# Side-chain swaps in a minibinder for FAD:protein FMN transferase

The starting design was a 71-residue minibinder set against FAD:protein FMN transferase from Eubacteriales.

Target sequence: MKIDLGAIAKGYTADAVVEVLRENGVKSAIIDLGGNVFAIGNKPDGNAWKIGIQDPFDQRGKIVGVIEVKDKSIVTSGIYERFIEKDGKKYHHILSPFNGYPYDNEIAGVTIISDKSIDGDALSTAVFSKGLKGGMESVEKIKDIEAIFITKNKDVYITSGLKNNFTITKDEFKLIN

Starting binder: MKLSEEERFEEELRRFLRESEKLTEFTRRNLKAFRDNNLESLVEEVEVDGKRYVLKFKVEDGAIFATLYEV

Computed backbone of the complex, before any changes:
């Protein structure tokens, strides 16, 4: 297994920025490095940060649900769709590292909630390779880490620690568990 | 000079670490400036490795609120 620096670079950088902010007394912050979100503390008004979970089928920033977090990293990975248009038809090249590789499973997107952003980068790759059942089982075994899985059929699965914290906001998606 | 695969990986790692340090030092410098000058708000932009970032600091209820996001 090769280490892909591109897969962990955003997480490493997010964690480094978080460290600088915390060391200098910043108690409320949001960092968004293009899919790696870190929420420090609560919002200035004292309420928890509400973080939208990105729709893996729509690259225009649409969300399928929200969670509330404090002092957590939220890393979303999913099918990255590109296409070539020829003669009025779209030909899809999926350039997601998950769909461009020999992974043939039902996962369209995964979100990892963790204490460190770099762990979210690493785990998102690992759970994609294990598929939905294997990925869910693996994350359930890890203390202080949770995950949201979105399938190609638009079913949503969450790990047990997210019960009563995840709210679907887009009608075509269903929370299954 | 022809580089081995191991040497190319090490060069990529050094580049990645330097670019990560640029963003963290950008954040550190601006937070220091924000506090040292008793500013109420600050908005700064930086480009690192072809990616653009907006850093904001703001005082809310006596505490510093920060955002950093890739544009």
């Amino acid at each position: 297994m090769k280490i892909d620096l591109g897969a962990i670079a955003k997480g490493y950088t997010a964690d480094a920025v978080v460290e600088v902010l915390r060391e200098n007394g910043v108690k409320s912050a949001i960092i968004d490095l293009g899919g790696n979100v870190f929420a420090i503390g609560n919002k200035p008004d004292g309420n928890a940060w509400k973080i939208g979970i990105q729709d893996p089928f729509d690259q225009r920033g649409k969300i399928v649900g929200v969670i509330e977090v404090k002092d957590k990293s939220i890393v979303t990975s999913g099918i990255y769709e590109r296409f070539i248009e020829k003669d009025g038809k779209k030909y899809h090249h999926i350039l997601s590292p998950f769909n461009g590789y020999p992974y043939d499973n039902e996962i369209a997107g995964v979100t990892i909630i963790s204490d460190k952003s770099i762990d979210g980068d690493a785990l998102s790759t690992a759970v994609f390779s294990k598929g939905l059942k294997g990925g869910m089982e693996s994350v359930e075994k890890i203390k202080d880490i949770e995950a949201i899985f979105i399938t190609k059929n638009k079913d949503v699965y969450i790990t047990s620690g997210l019960k009563n914290n995840f709210t679907i906001t887009k009608d075509e998606f269903k929370l299954i568990n | 000079m022809k580089l081995s695969e191991e040497e190319r990986f090490e060069e990529e790692l050094r580049r990645f670490l330097r670019e990560s340090e640029k963003l963290t030092e950008f954040t550190r410098r601006n937070l220091k400036a924000f506090r040292d000058n008793n500013l109420e708000s600050l908005v700064e932009e930086v480009e690192v490795d072809g990616k653009r970032y907006v850093l904001k600091f703001k005082v809310e209820d006596g505490a510093i609120f920060a955002t950093l996001y890739e544009v």

All structures were computed, and every gain or loss in binding was a prediction, not a measurement.

The binder's first helix lay along the target from Leu5 to Val26. Its third strand paired with the target's backbone, binder Ala66 hydrogen-bonding to Ser28 and Ile30, and binder Leu68 to Ile30 and Asp32. Each variant was built on, and compared with, the best design so far, called the incumbent.

## Leu13 to Ala, Thr67 to Asn

This variant was predicted to bind better and became the incumbent. On the helix, Leu13 had rested against target Leu5, which the smaller alanine only grazed. On the third strand, Asn67 lay against target Ile30, as threonine had. These contacts did not explain the gain.

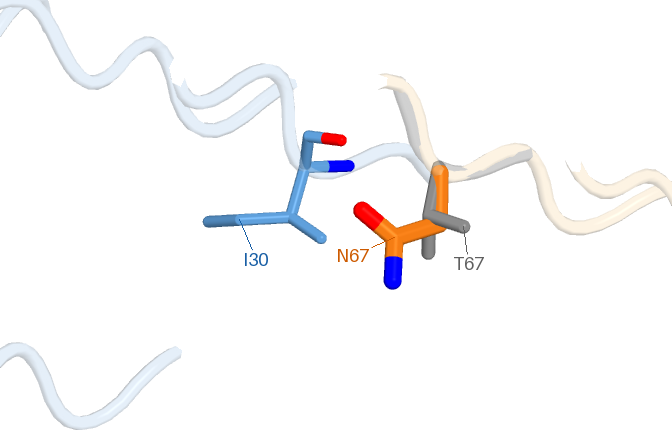
Thr67 to Asn beside target Ile30, with the old side chain gray, the new one orange and target residues blue. The close-ups each come from a single predicted structure, whose polar contacts are dashed; a bond that most other predictions lack is treated as absent in the text.

## Arg35 to Lys, Ala66 to Pro

Predicted binding was far worse. Lys35 kept arginine's hydrogen bond to the backbone of target Asn24. Pro66 added contacts with target Val26 and Ala29 but lost the backbone bond to Ser28. Proline has no amide hydrogen to donate, so damaged strand pairing was the likely cause, though neither swap was tested alone.

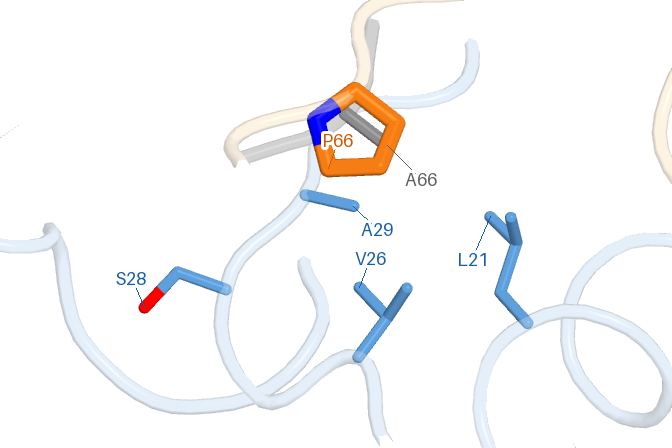
Ala66 to Pro, with target Leu21, Val26, Ser28 and Ala29.

## Glu12 to Tyr, Phe57 to Trp

The pair was predicted to bind far worse. Tyr12, on the helix, removed a like-charge pairing with target Asp4, kept touching Leu5 and hydrogen-bonded to the backbone of Gly6. Trp57, on the second strand, still met target Leu21. However, the binder shifted, and its Tyr53 and Glu60 left target Leu33 and Pro44. The larger rings may have fitted poorly.

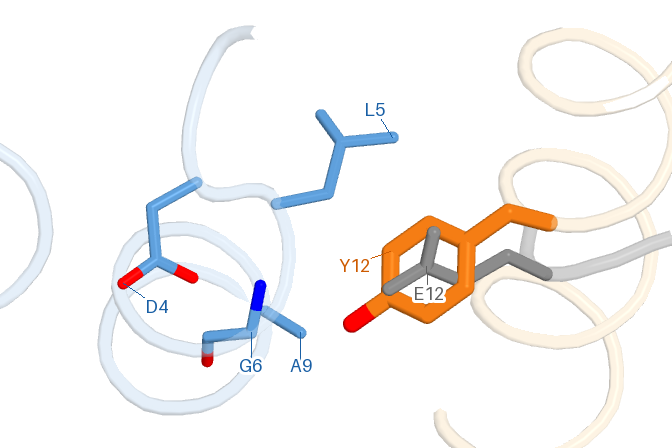
Glu12 to Tyr, with target Asp4, Leu5, Gly6 and Ala9.

## Ala13 to Trp, Leu31 to Ser

These swaps gave far worse predicted binding. Trp13 reached target Leu5 and Ile8. Further along the helix, Leu31 had covered target Leu21, Asn24 and Val26, whereas serine just brushed the first two. The binder moved, and its Thr24 lost target Ala16 and Val17. Uncovering a largely nonpolar patch plausibly hurt, as might the bulky tryptophan.

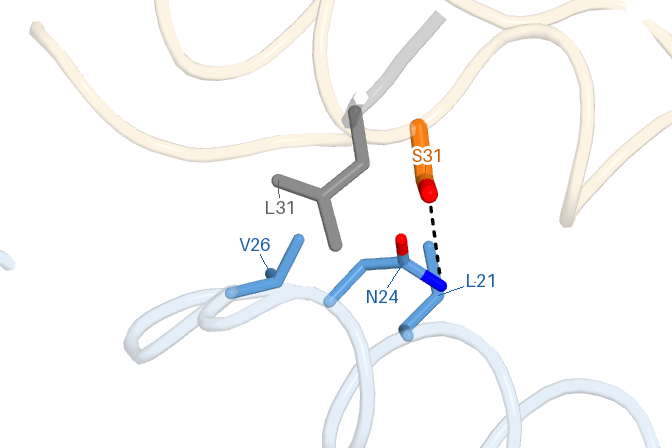
Leu31 to Ser, with target Leu21, Asn24 and Val26.

## Phe16 to Leu, Thr24 to Ile

Predicted to bind better, this variant took over as incumbent. Both swaps were on the helix. Leu16 kept target Ala9 and traded Tyr12 for Leu5, while Ile24 kept target Ala16 but no longer touched Val17. Replacing threonine's hydroxyl with hydrocarbon may have suited this nonpolar surface, and both new residues favor helices more than the old ones. Neither swap could be credited alone.

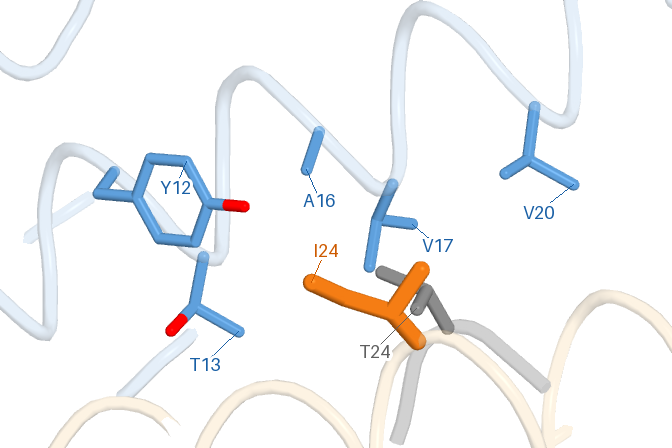
Thr24 to Ile, with target Tyr12, Thr13, Ala16, Val17 and Val20.

## Lys51 to Arg, Phe65 to Gln

Predicted binding stayed about the same, so the incumbent remained. On the second strand, Lys51 had made no lasting contact, and arginine brought its positive charge near target Lys10. On the third, Gln65 kept target Ser28 and Pro44 but gave up Ala29 and Trp49, suggesting that an aromatic ring was dispensable here.

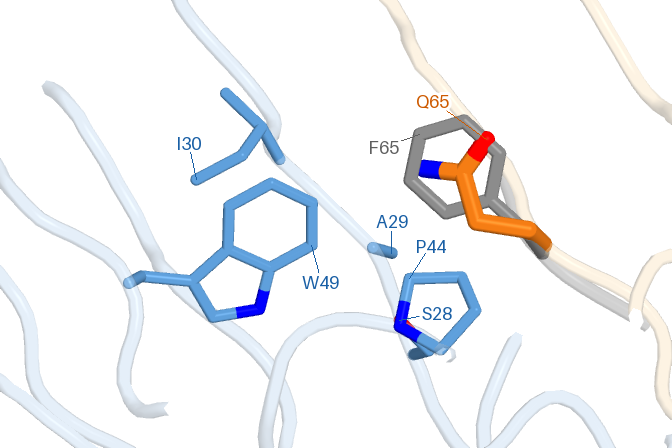
Phe65 to Gln, with target Ser28, Ala29, Ile30, Pro44 and Trp49.

## Ser20 to Leu, Phe65 to Tyr

This variant was predicted to bind worse. In mid-helix, Leu20 touched target Ala9 and Tyr12 but could not make serine's hydrogen bond to Thr13. The binder shifted, leaving Tyr65 against target Ile30 and Trp49, away from Ser28, Ala29 and Pro44. Since position 65 had tolerated glutamine, losing the small, hydrogen-bonding serine was the likelier cause, though tyrosine could not be excluded.

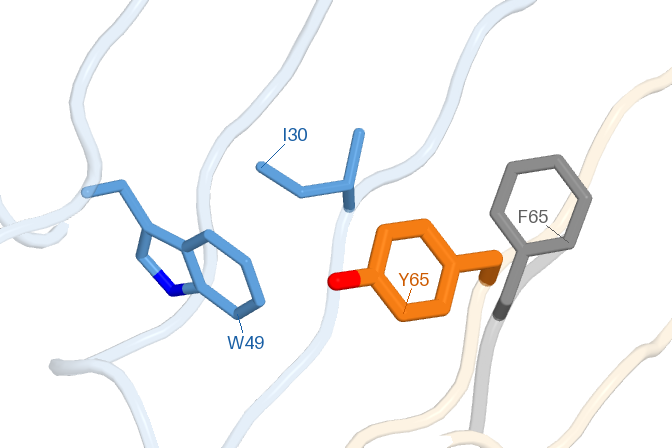
Phe65 to Tyr, with target Ile30 and Trp49, the old binder overlaid on the new pose.

## Phe9 to Tyr, Glu60 to Lys

The prediction hardly moved. Early in the helix, Tyr9 kept target Leu5, reached Lys2 and hydrogen-bonded to the backbone of Ile3. On the second strand, Lys60 only skimmed target Pro44, where glutamate had rested. An exposed hydrogen bond competes with water, which may explain the lack of benefit.

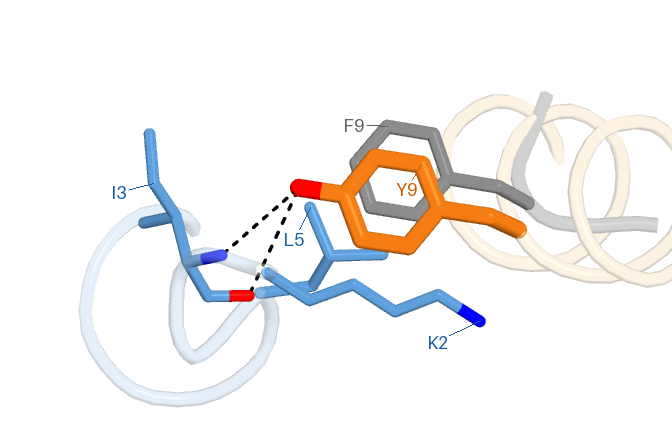
Phe9 to Tyr, with target Lys2, Ile3 and Leu5.

## Glu12 to Leu, Leu31 to Ile

These helix swaps were predicted to bind about as well as the incumbent. Leu12 touched target Leu5, as glutamate had. Ile31 lost target Leu21 but held Asn24 and Val26. Unlike serine, isoleucine preserved nonpolar bulk, which was probably what this patch needed.

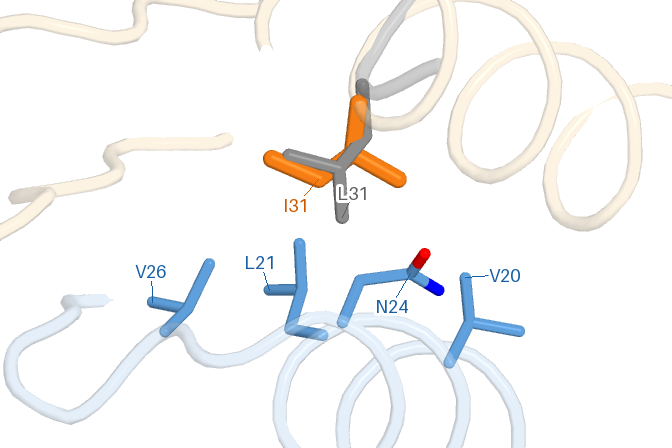
Leu31 to Ile, with target Val20, Leu21, Asn24 and Val26.

## Glu10 to Ser, Tyr69 to Arg

Binding was predicted to be essentially unchanged. Helix position 10 had no persistent target contact with either residue. On the third strand, Arg69 formed a salt bridge with target Asp32, which tyrosine had only grazed. The attraction may have been offset by the cost of drawing both charges from water.

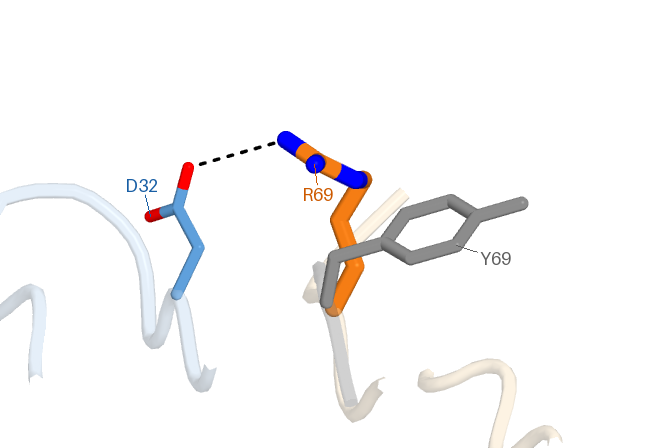
Tyr69 to Arg beside target Asp32.

## Leu16 to Lys, Lys51 to Asp

The variant came out level with the incumbent in predicted binding. Lys16 left target Leu5 and Ala9 for Ile8, its long hydrocarbon stem perhaps standing in for leucine. Asp51 made only glancing contact with target Lys10, so the opposite charge apparently counted for little.

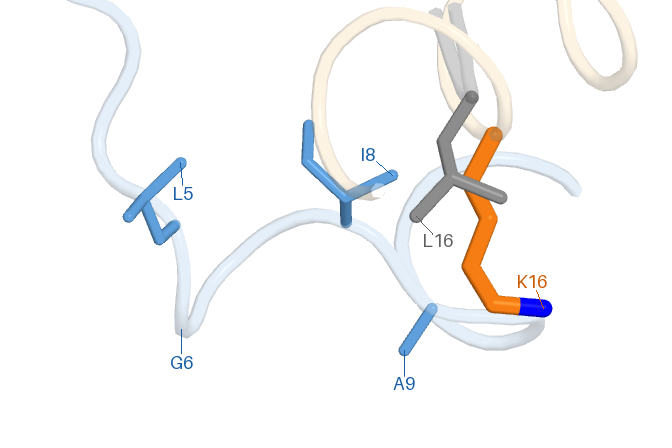
Leu16 to Lys, with target Leu5, Gly6, Ile8 and Ala9.

## Phe9 to Val, Asn67 to Asp

Little changed in predicted binding. The shorter Val9 scarcely reached target Leu5, and Asp67 lay against target Ile30 like the similarly shaped asparagine. Neither the ring at 9 nor a neutral side chain at 67 seemed necessary.

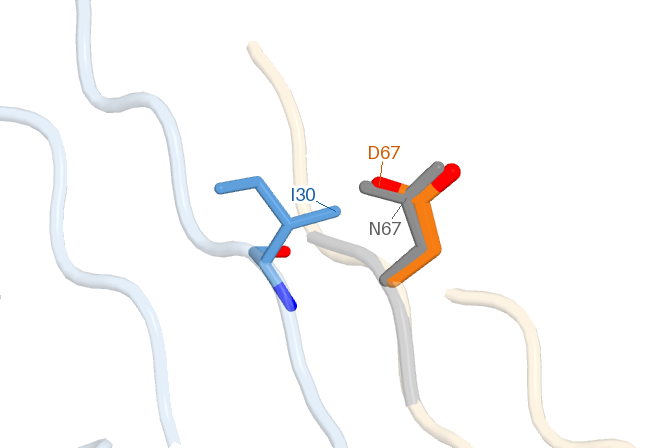
Asn67 to Asp beside target Ile30.

## Asn38 to Gly, Ala66 to Leu

This pair was predicted to bind better and became the incumbent. Loop position 38 made no lasting target contact before or after. Leu66 kept target Leu21 and added Ile31, and its backbone partners changed from Ser28 and Ile30 to Ile30 and Asp32: the strand pairing had slid by two residues.

On the helix, Thr27 now met target Val17, Leu31 traded target Val26 for Val20, and Arg28 formed a salt bridge with target Glu23. Leucine probably filled the nonpolar space between the target's helix and strand better than alanine, though glycine may have helped by easing the loop.

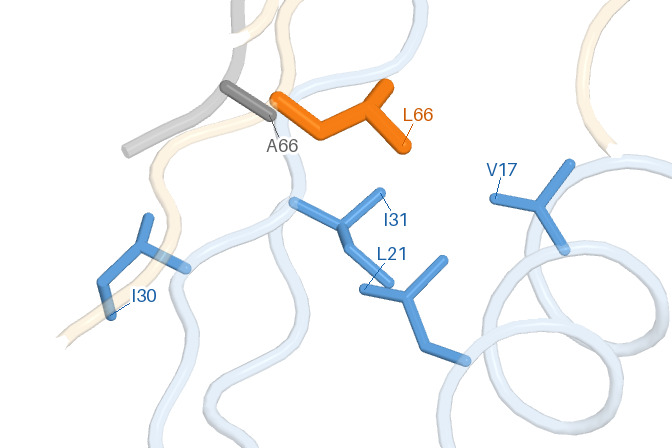
Ala66 to Leu, with target Val17, Leu21, Ile30 and Ile31, the old binder overlaid on the new pose.

## Lys2 to Asn, Thr27 to Val

Predicted binding held roughly steady. Position 2, in a loop, had no stable target contact either way. Val27 touched target Val17 like the similarly shaped threonine. Binder Arg28 lost its salt bridge with target Glu23, suggesting that this bridge contributed little.

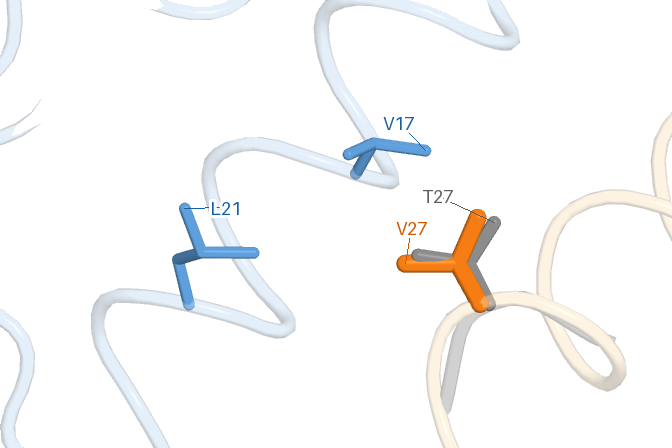
Thr27 to Val, with target Val17 and Leu21.

## Phe9 to Ile, Leu66 to Val

No clear difference in binding was predicted. Phe9 had touched target Ile3 and Leu5, while isoleucine only brushed Leu5. Val66 retained leucine's contacts with target Leu21 and Ile31 and its backbone bonds to Ile30 and Asp32, so either branched side chain appeared adequate.

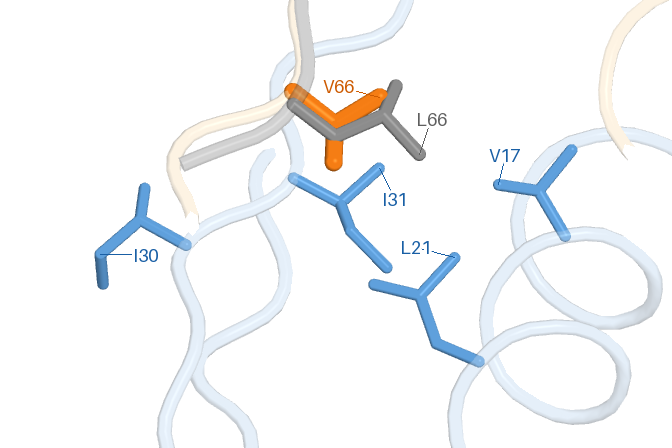
Leu66 to Val, with target Val17, Leu21, Ile30 and Ile31.

## The final design

The best design carried Leu13 to Ala, Phe16 to Leu, Thr24 to Ile, Asn38 to Gly, Ala66 to Leu and Thr67 to Asn. It was predicted to bind far better than the start, and its interface was modelled with confidence.

Final binder: MKLSEEERFEEEARRLLRESEKLIEFTRRNLKAFRDNGLESLVEEVEVDGKRYVLKFKVEDGAIFLNLYEV

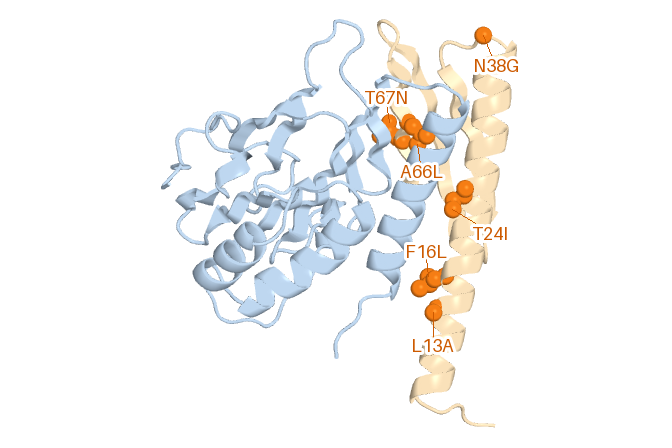
The final complex, with the target pale blue, the binder pale orange and side chains that differ from the start as orange spheres.

## What this target wants from a binder

The predictions favored a strand paired with the target's backbone, binder Ile64, Leu66 and Leu68 spanning target Ser28 to Gly34. Position 66 suited leucine or valine against target Leu21 and Ile31, with its amide hydrogen available for pairing.

On the helix, they favored Ile24 against target Ala16, leucine or isoleucine at 31 near target Asn24, and a small Ser20 hydrogen-bonding to target Thr13. Binder positions 9, 16 and 67 accepted varied side chains, and extra salt bridges or exposed hydrogen bonds brought no clear predicted gain.

The choices to avoid were proline at 66, serine at 31, leucine at 20 and, more tentatively, large rings at 12, 13 and 57 or tyrosine at 65. Because every swap came with a partner, each of these preferences remained an inference.